# Substitutions in a nanobody against a DUF4258 protein

The target is a DUF4258 domain-containing protein from the DPANN group: MRIIITNHANERMRLYNISKAQVFEAINTPDNVILGHSGRKIAQKRINSHILRIIIEERYGITKVITVYKAGSDRYEV

The starting binder is a 118-residue nanobody: EVQLVESGGGLVQPGGSLTLSCAASGSISSNSNMAWYRQAPGKKRELVAGIFSDGMAVYADSVKGRFTISRDNAKNSVYLQMNSLRAEDTAVYYCAVRDVGILGRVHWGQGTLVTVSS

Predicted complex (target, then binder):
């Protein structure tokens, strides 16, 4: 899987303490993939007490990680 | 079809080293992610190390600094160098290779046993 992590996604990873290993795990073995609009998809993976959500866009044989966040936290906004 | 064959497992003393190898047969893309997972008795299969198609490596916290993943795309192979082995590293180790695309499949090897015991 050819993966490009955008600068925005890297910034969100730093901000929310999401490691590259967690992103790899969610993309490599997702628990669920939700099909969105405009060719975007959401890979979801339960990591500890949170659900990691990876917003991706796939085209031309490339998977682009647009943004990432954790769900199920009282402190997160969608 | 893709087949994965792991090798290099065995019995080793604490503090020892092993190198695991995984060769993929069949057609795989140089864009595939490759990984090593492990499963100890009574535990869930867990990611040990992963390597993206561009060569970026990631590691579980429990093995950081002790294990090194690498890949050789020309040989369709992935390796795991395991140093400073501990009893808690005892598990069946599985190679995994993923199809391109988020809806693709993960291909798993049959596993190779690593036992760390005095």
């Amino acid at each position: 899987m050819r993966i490009i992590i955008t600068n925005h996604a890297n910034e969100r990873m730093r901000l929310y303490n999401i490691s590259k290993a967690q992103v790899f795990e969610a993309i490599n073995t997702p628990d669920n993939v939700i099909l969105g609009h405009s060719g975007r998809k959401i890979a979801q993976k339960r990591i500890n007490s949170h659900i990691l959500r990876i917003i991706i866009e796939e085209r031309y044989g490339i998977t682009k990680v647009i943004t990432v966040y954790k769900a199920g936290s009282d402190r997160y906004e969608v | 079809e893709v087949q994965l064959v792991e090798s290099g497992g065995g019995l080793v003393q604490p503090g020892g080293s092993l190198t695991l190898s995984c060769a993929a047969s069949g057609s795989i893309s140089s864009n595939s992610n490759m990984a090593w997972y492990r499963q100890a008795p009574g535990k869930k299969r867990e990611l040990v190390a992963g390597i993206f198609s561009d060569g970026m490596a990631v590691y579980a916290d429990s093995v950081k600094g002790r294990f090194t993943i690498s890949r050789d795309n020309a040989k369709n192979s992935v390796y795991l160098q395991m140093n400073s082995l501990r009893a808690e590293d005892t598990a069946v180790y599985y190679c995994a290779v993923r199809d391109v695309g988020i809806l693709g499949r993960v291909h798993w090897g049959q596993g190779t046993l690593v036992t760390v015991s005095s």

Residues are numbered sequentially along each chain, without an antibody numbering scheme. The target site includes a helical face around Phe24 and Asn28, the N-terminal residues Met1 to Ile3, and a strand surface bearing Val33, Lys41, Ile56 and Glu58. All structures and binding outcomes here come from computation, not measurement. Each candidate modifies the incumbent, the best design so far.

## 1. I102R

In the binder's CDR3, Ile102 touches target Ile27, Val33, Lys41, Ala43, Ile56 and Glu58. With I102R, the predicted grip is looser than the incumbent's. No reliable pose emerges, but a long, charged side chain may suit this largely nonpolar patch poorly.

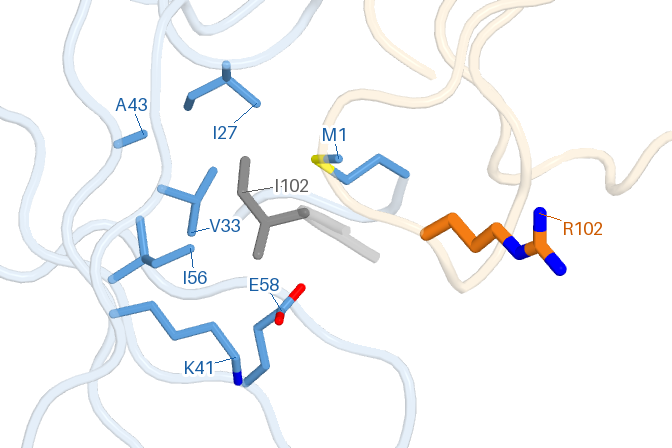
I102R overlaid on the incumbent's pose, with the old side chain gray, the new one orange and target residues, including Ile27 and Ile56, blue. Here and below, any dashes link polar atoms that lie close in one sampled model; the text goes by what most predictions agree on, which may be fewer bonds.

## 2. R98V

Binder Arg98, in CDR3, touches target Met1 and Asn28 and hydrogen-bonds to the backbone of Ile27 and Asn28. In silico, R98V should lower affinity. Its binding geometry is uncertain, though valine presumably lacks the reach and polarity this position needs.

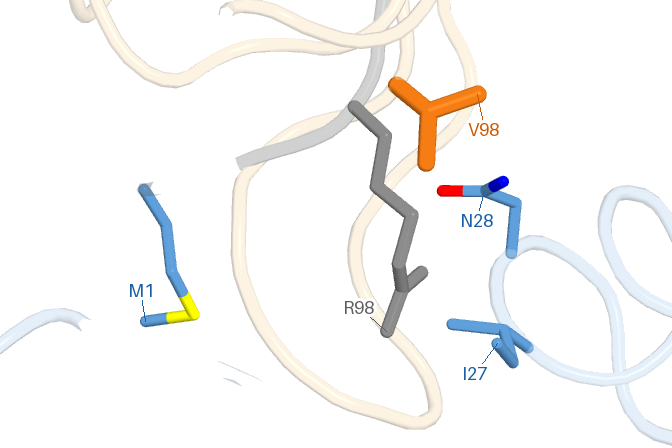
R98V beside target Met1, Ile27 and Asn28.

## 3. I102N

I102N replaces the binder isoleucine lying against target Ile27, Val33 and Ile56. Predicted binding deteriorates sharply. The complex cannot be modelled confidently, but burying a polar amide among those side chains is probably costly.

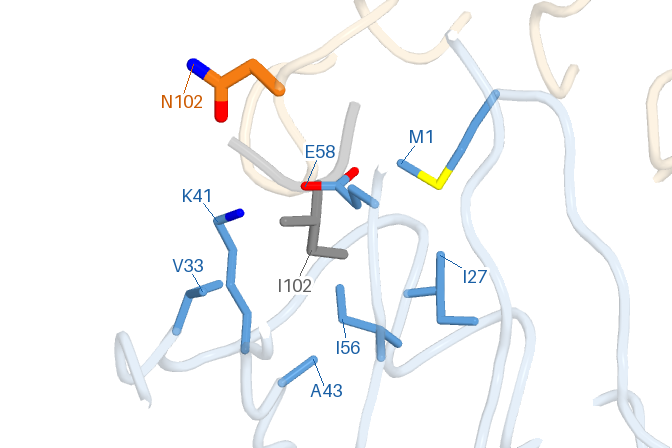
I102N overlaid on the incumbent's pose near target Ile27, Val33 and Ile56.

## 4. V58S

Binder Val58, in CDR2, rests against target Lys20, Ala21 and Phe24. Should the binder carry V58S, its affinity is expected to fall. There is no dependable pose, but small, polar serine probably covers the helix less well.

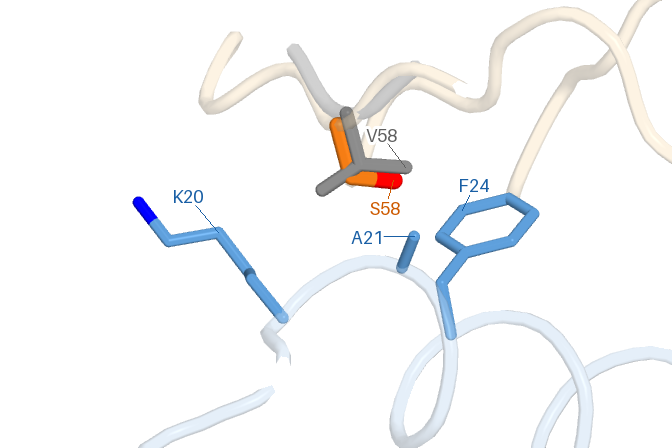
V58S beside target Lys20, Ala21 and Phe24.

## 5. R98K

R98K replaces the binder arginine that bonds to the backbone of target Ile27 and Asn28. Introduced into the incumbent, it produces a predicted gain in binding and is carried forward.

Lysine retains the Asn28 bond and Met1 contact. Binder Asn33 replaces Tyr37 as a hydrogen-bond partner of target Asn28, and binder Ser53 gains a bond to the Met1 backbone. A slimmer positive side chain may let its neighbours settle better.

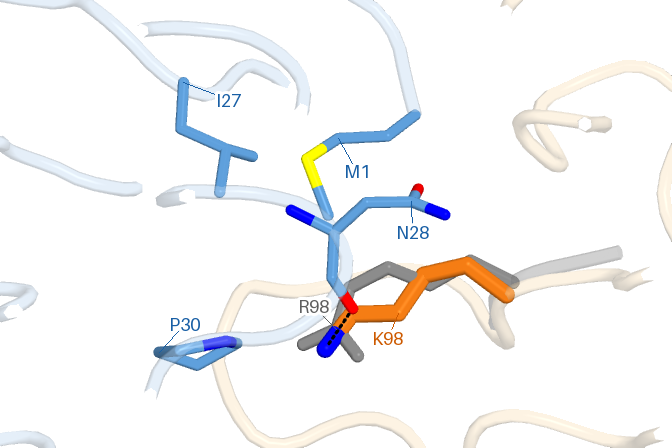
R98K among target Met1, Ile27, Asn28 and Pro30.

## 6. G50I

Binder Gly50, in CDR2, only grazes target Phe24. In the G50I variant, predicted recognition is poorer than the incumbent's. Isoleucine reaches Phe24 and Asn28, but binder Asn33, Ala35 and Leu47 all lose Phe24. Glycine apparently leaves room for that ring.

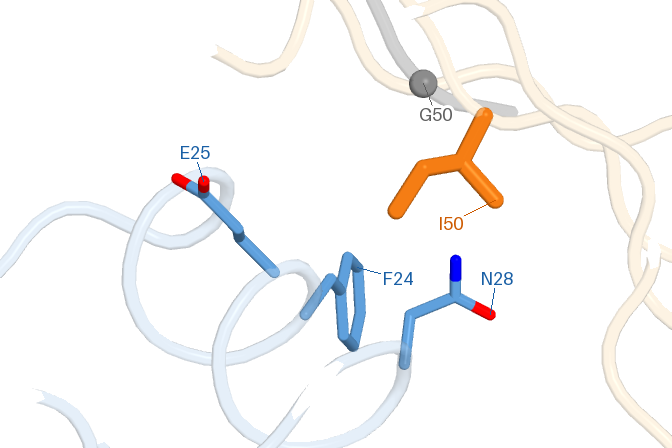
G50I beside target Phe24, Glu25 and Asn28.

## 7. I102L and V106T

Binder Ile102 spans target Ile27 and the strands, while Val106, also in CDR3, brushes Asn28 and Thr29. Once I102L and V106T are made, the binder is predicted to grip more loosely.

Leucine gains target Lys41 but loses packing against Ala43 and Glu58. Threonine bonds to the Asn28 backbone in place of binder Lys98. Either substitution could be responsible.

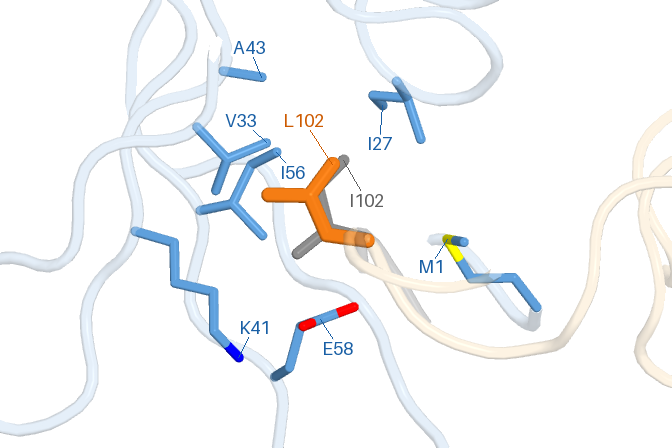
I102L among target Ile27, Lys41, Ala43 and Glu58.

## 8. S53P

Binder Ser53, in CDR2, hydrogen-bonds to the target's Met1 backbone. In silico, S53P should leave affinity about the same, so the incumbent stays. Proline lies against Met1, and binder Tyr37 takes over from Asn33 in bonding to target Asn28. These exchanges may roughly cancel.

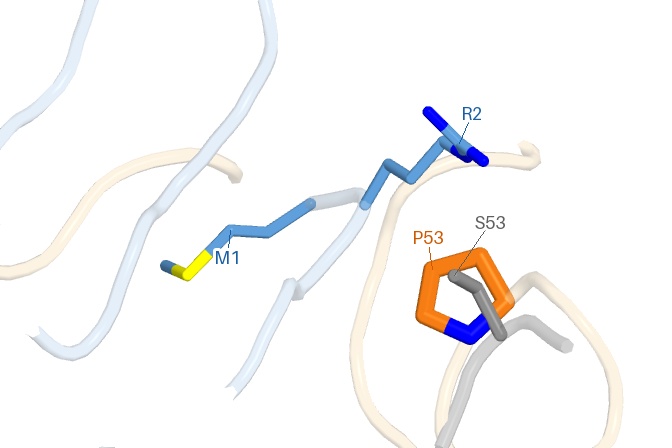
S53P beside target Met1 and Arg2.

## 9. N31G and I102Y

N31G alters a CDR1 residue whose backbone pairs with target Met1, and I102Y replaces the isoleucine against the strands. Computed binding deteriorates greatly.

Glycine preserves the pairing, whereas tyrosine loses target Ile27, Ala43 and a backbone hydrogen bond to Glu58. The ring may be too bulky, although glycine's flexibility could contribute.

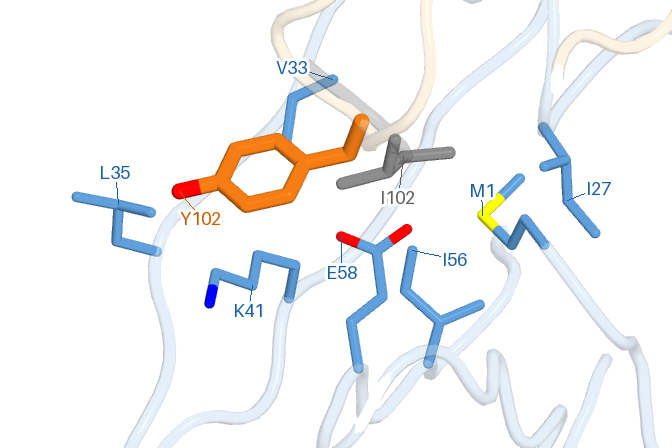
I102Y among target Val33, Lys41, Ile56 and Glu58.

## 10. L103G

Binder Leu103, in CDR3, leans on target Val33. Should the binder carry L103G, its predicted affinity falls. Glycine makes no lasting target contact, suggesting that leucine's nonpolar bulk helps anchor the loop.

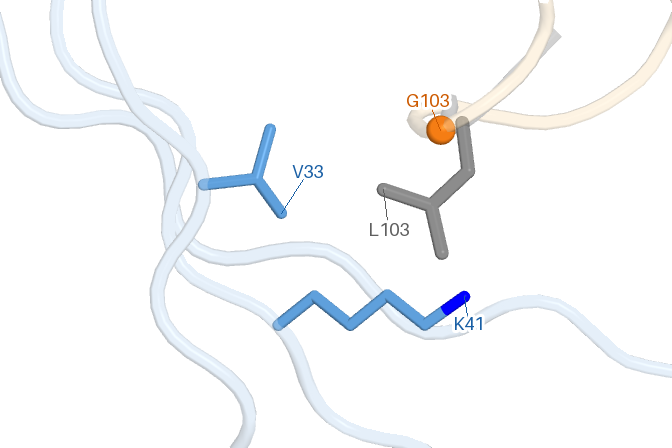
L103G beside target Val33 and Lys41.

## 11. K98Y

Binder Lys98 touches target Met1 and bonds to the Asn28 backbone. Introduced into the incumbent, K98Y produces a large predicted loss in binding.

Tyrosine meets target Phe24, Asn28 and Thr29 without that bond, and binder Ile102 loses Ile27 and Ala43. Besides removing a charge, the ring may displace CDR3.

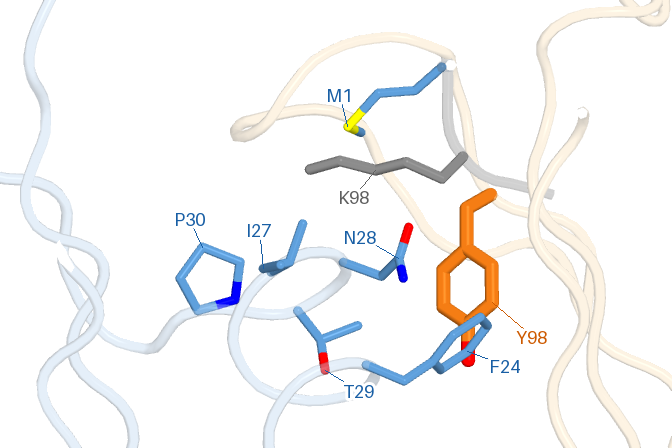
K98Y among target Met1, Phe24, Asn28 and Thr29.

## 12. V100L and I102V

In CDR3, Val100 scarcely reaches target Met1, while Ile102 covers Ile27 and the strands. In the variant with V100L and I102V, predicted recognition improves, and both substitutions join the incumbent.

Leucine settles against Met1, and valine trades target Ala43 for Lys41 while keeping the Glu58 bond. Binder Asn33 gains a bond to the Met1 backbone, and binder Asp54 reaches Arg2. The fit may be closer overall, but neither substitution can be credited alone.

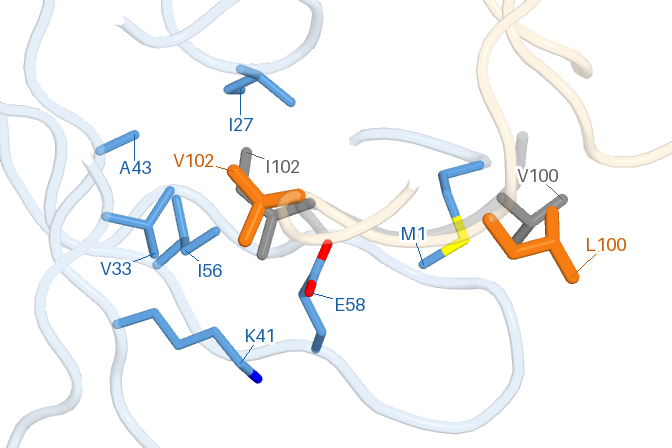
V100L and I102V among target Met1, Ile27, Val33 and Lys41.

## 13. N33S and F52I

Asn33, in CDR1, bonds to target Met1 and Asn28, while Phe52, in CDR2, touches Ile3 and Phe24. Once N33S and F52I are made, the modelled grip is far looser.

Serine keeps the Asn28 bond, but both it and binder Ser53 lose Met1. Isoleucine retains phenylalanine's partners. A weaker hold on the N-terminus may be responsible, as may losing the aromatic ring.

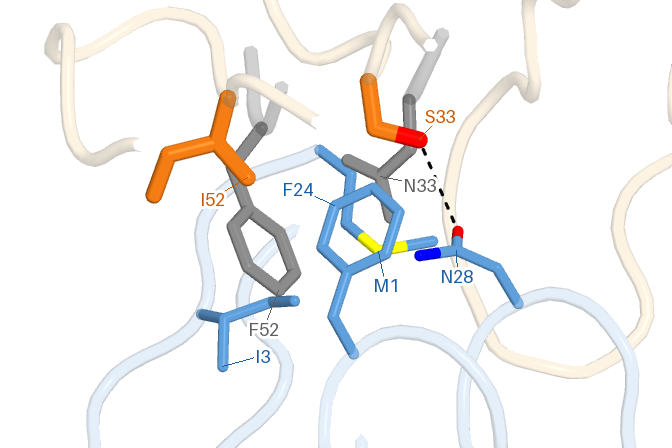
N33S and F52I among target Met1, Ile3, Phe24 and Asn28.

## 14. N31Y and G50F

Binder Asn31 pairs with the target's Met1 backbone, and Gly50 skims target Phe24. In silico, N31Y with G50F should lower affinity severely. No trustworthy pose results. Crowding at Phe24 would agree with G50I, but N31Y may also matter.

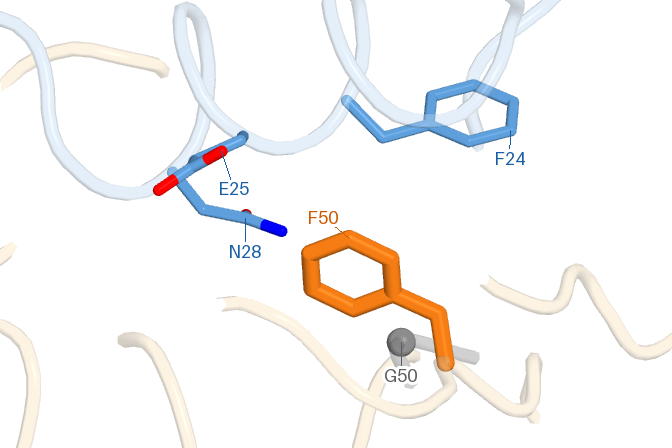
G50F beside target Phe24, Glu25 and Asn28.

## 15. L103D

L103D replaces the binder leucine now touching target Val33 and Lys41. Predicted binding deteriorates steeply. Aspartate keeps Val33 and forms a salt bridge with Lys41, but also sits near target Glu58. Charge repulsion and lost nonpolar surface probably outweigh the bridge.

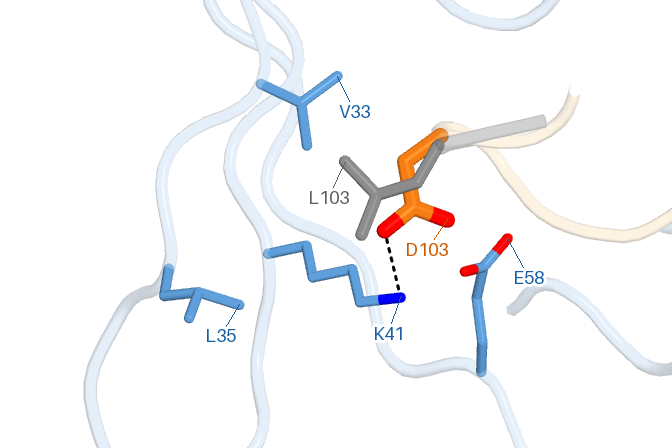
L103D among target Val33, Leu35, Lys41 and Glu58.

## 16. F52W

Binder Phe52 lies against target Ile3 and Phe24. Should the binder carry F52W, its affinity is expected to rise, making this candidate the incumbent.

Tryptophan keeps both partners and adds Ile27, while binder Tyr37 and Val106 pack against target Thr29. The larger ring probably fills the hydrophobic space better, even though binder Lys98 loses its Asn28 bond and Leu100 its Met1 contact.

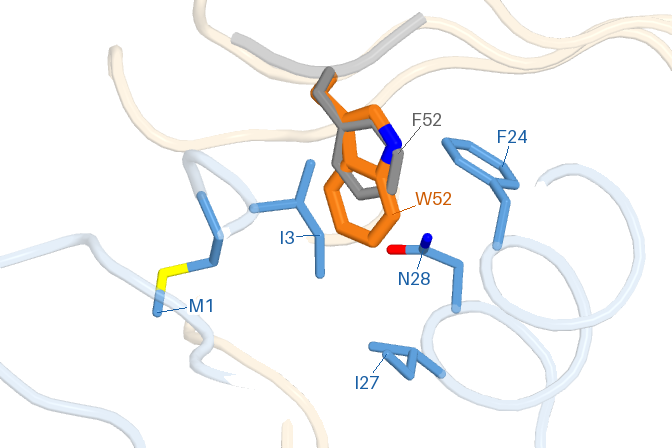
F52W among target Ile3, Phe24 and Ile27.

## 17. N31F

Binder Asn31 now packs against target Met1 as well as pairing with its backbone. In the N31F variant, computed recognition is poorer. The pairing survives, but binder positions 31 and 33 stop packing against Met1. That may outweigh the restored contacts of binder Lys98 and Leu100.

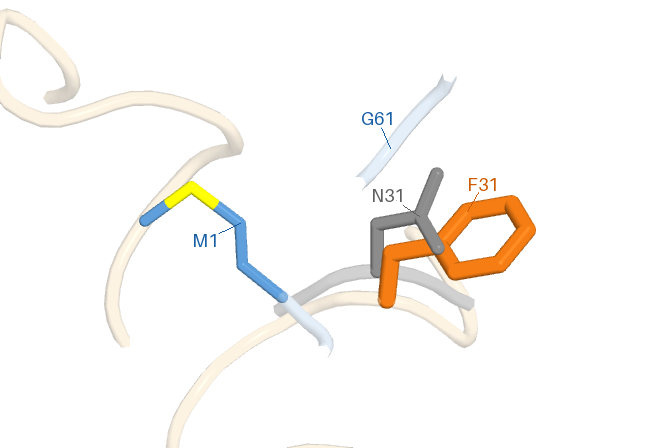
N31F beside target Met1 and Gly61.

## 18. V106Y

Binder Val106 rests on target Thr29. Once V106Y is made, the predicted grip loosens. Tyrosine touches both Asn28 and Thr29, but binder framework residues Tyr37 and Trp108 lose their packing against Thr29, suggesting that the ring crowds them out.

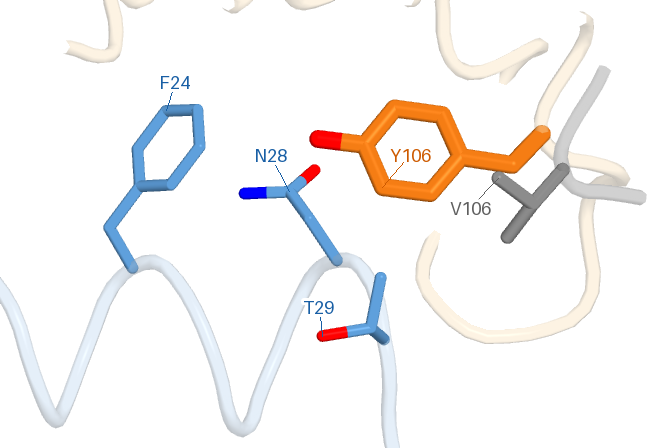
V106Y among target Phe24, Asn28 and Thr29.

## What this target wants from a binder

The best design carries F52W, R98K, V100L and I102V, and is predicted to bind far better than the start: EVQLVESGGGLVQPGGSLTLSCAASGSISSNSNMAWYRQAPGKKRELVAGIWSDGMAVYADSVKGRFTISRDNAKNSVYLQMNSLRAEDTAVYYCAVKDLGVLGRVHWGQGTLVTVSS

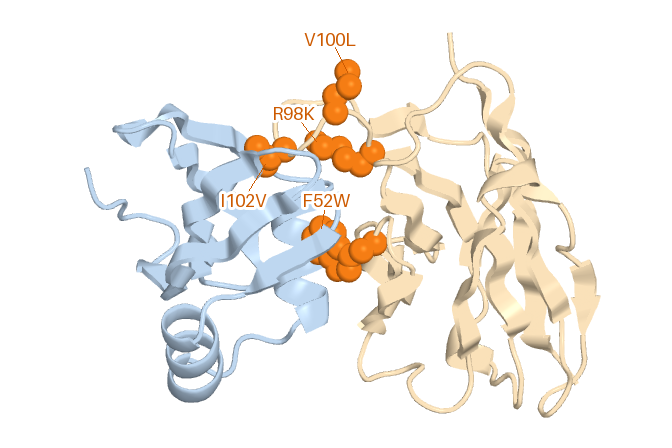
The final complex, with the target pale blue, the binder pale orange and side chains differing from the start as orange spheres.

The predictions favor nonpolar coverage of two adjoining target surfaces. Around Phe24, they prefer tryptophan at binder position 52, valine at 58 and space left by glycine at 50. On the strands, they prefer a compact, branched hydrophobe at 102, best as valine alongside Leu100, and leucine at 103.

Polar contacts complete the modelled interface: binder Asn31, Asn33 and Ser53 hydrogen-bond to the target's N-terminal backbone. Beside target Asn28, position 98 does best with a long, positive side chain, lysine ahead of arginine.

The predictions disfavor polar side chains at binder positions 58 and 102, negative charge near target Glu58, added bulk at 50, and aromatic rings at 31, 98 or 106. They suggest judging each new contact together with what its neighbours gain or lose.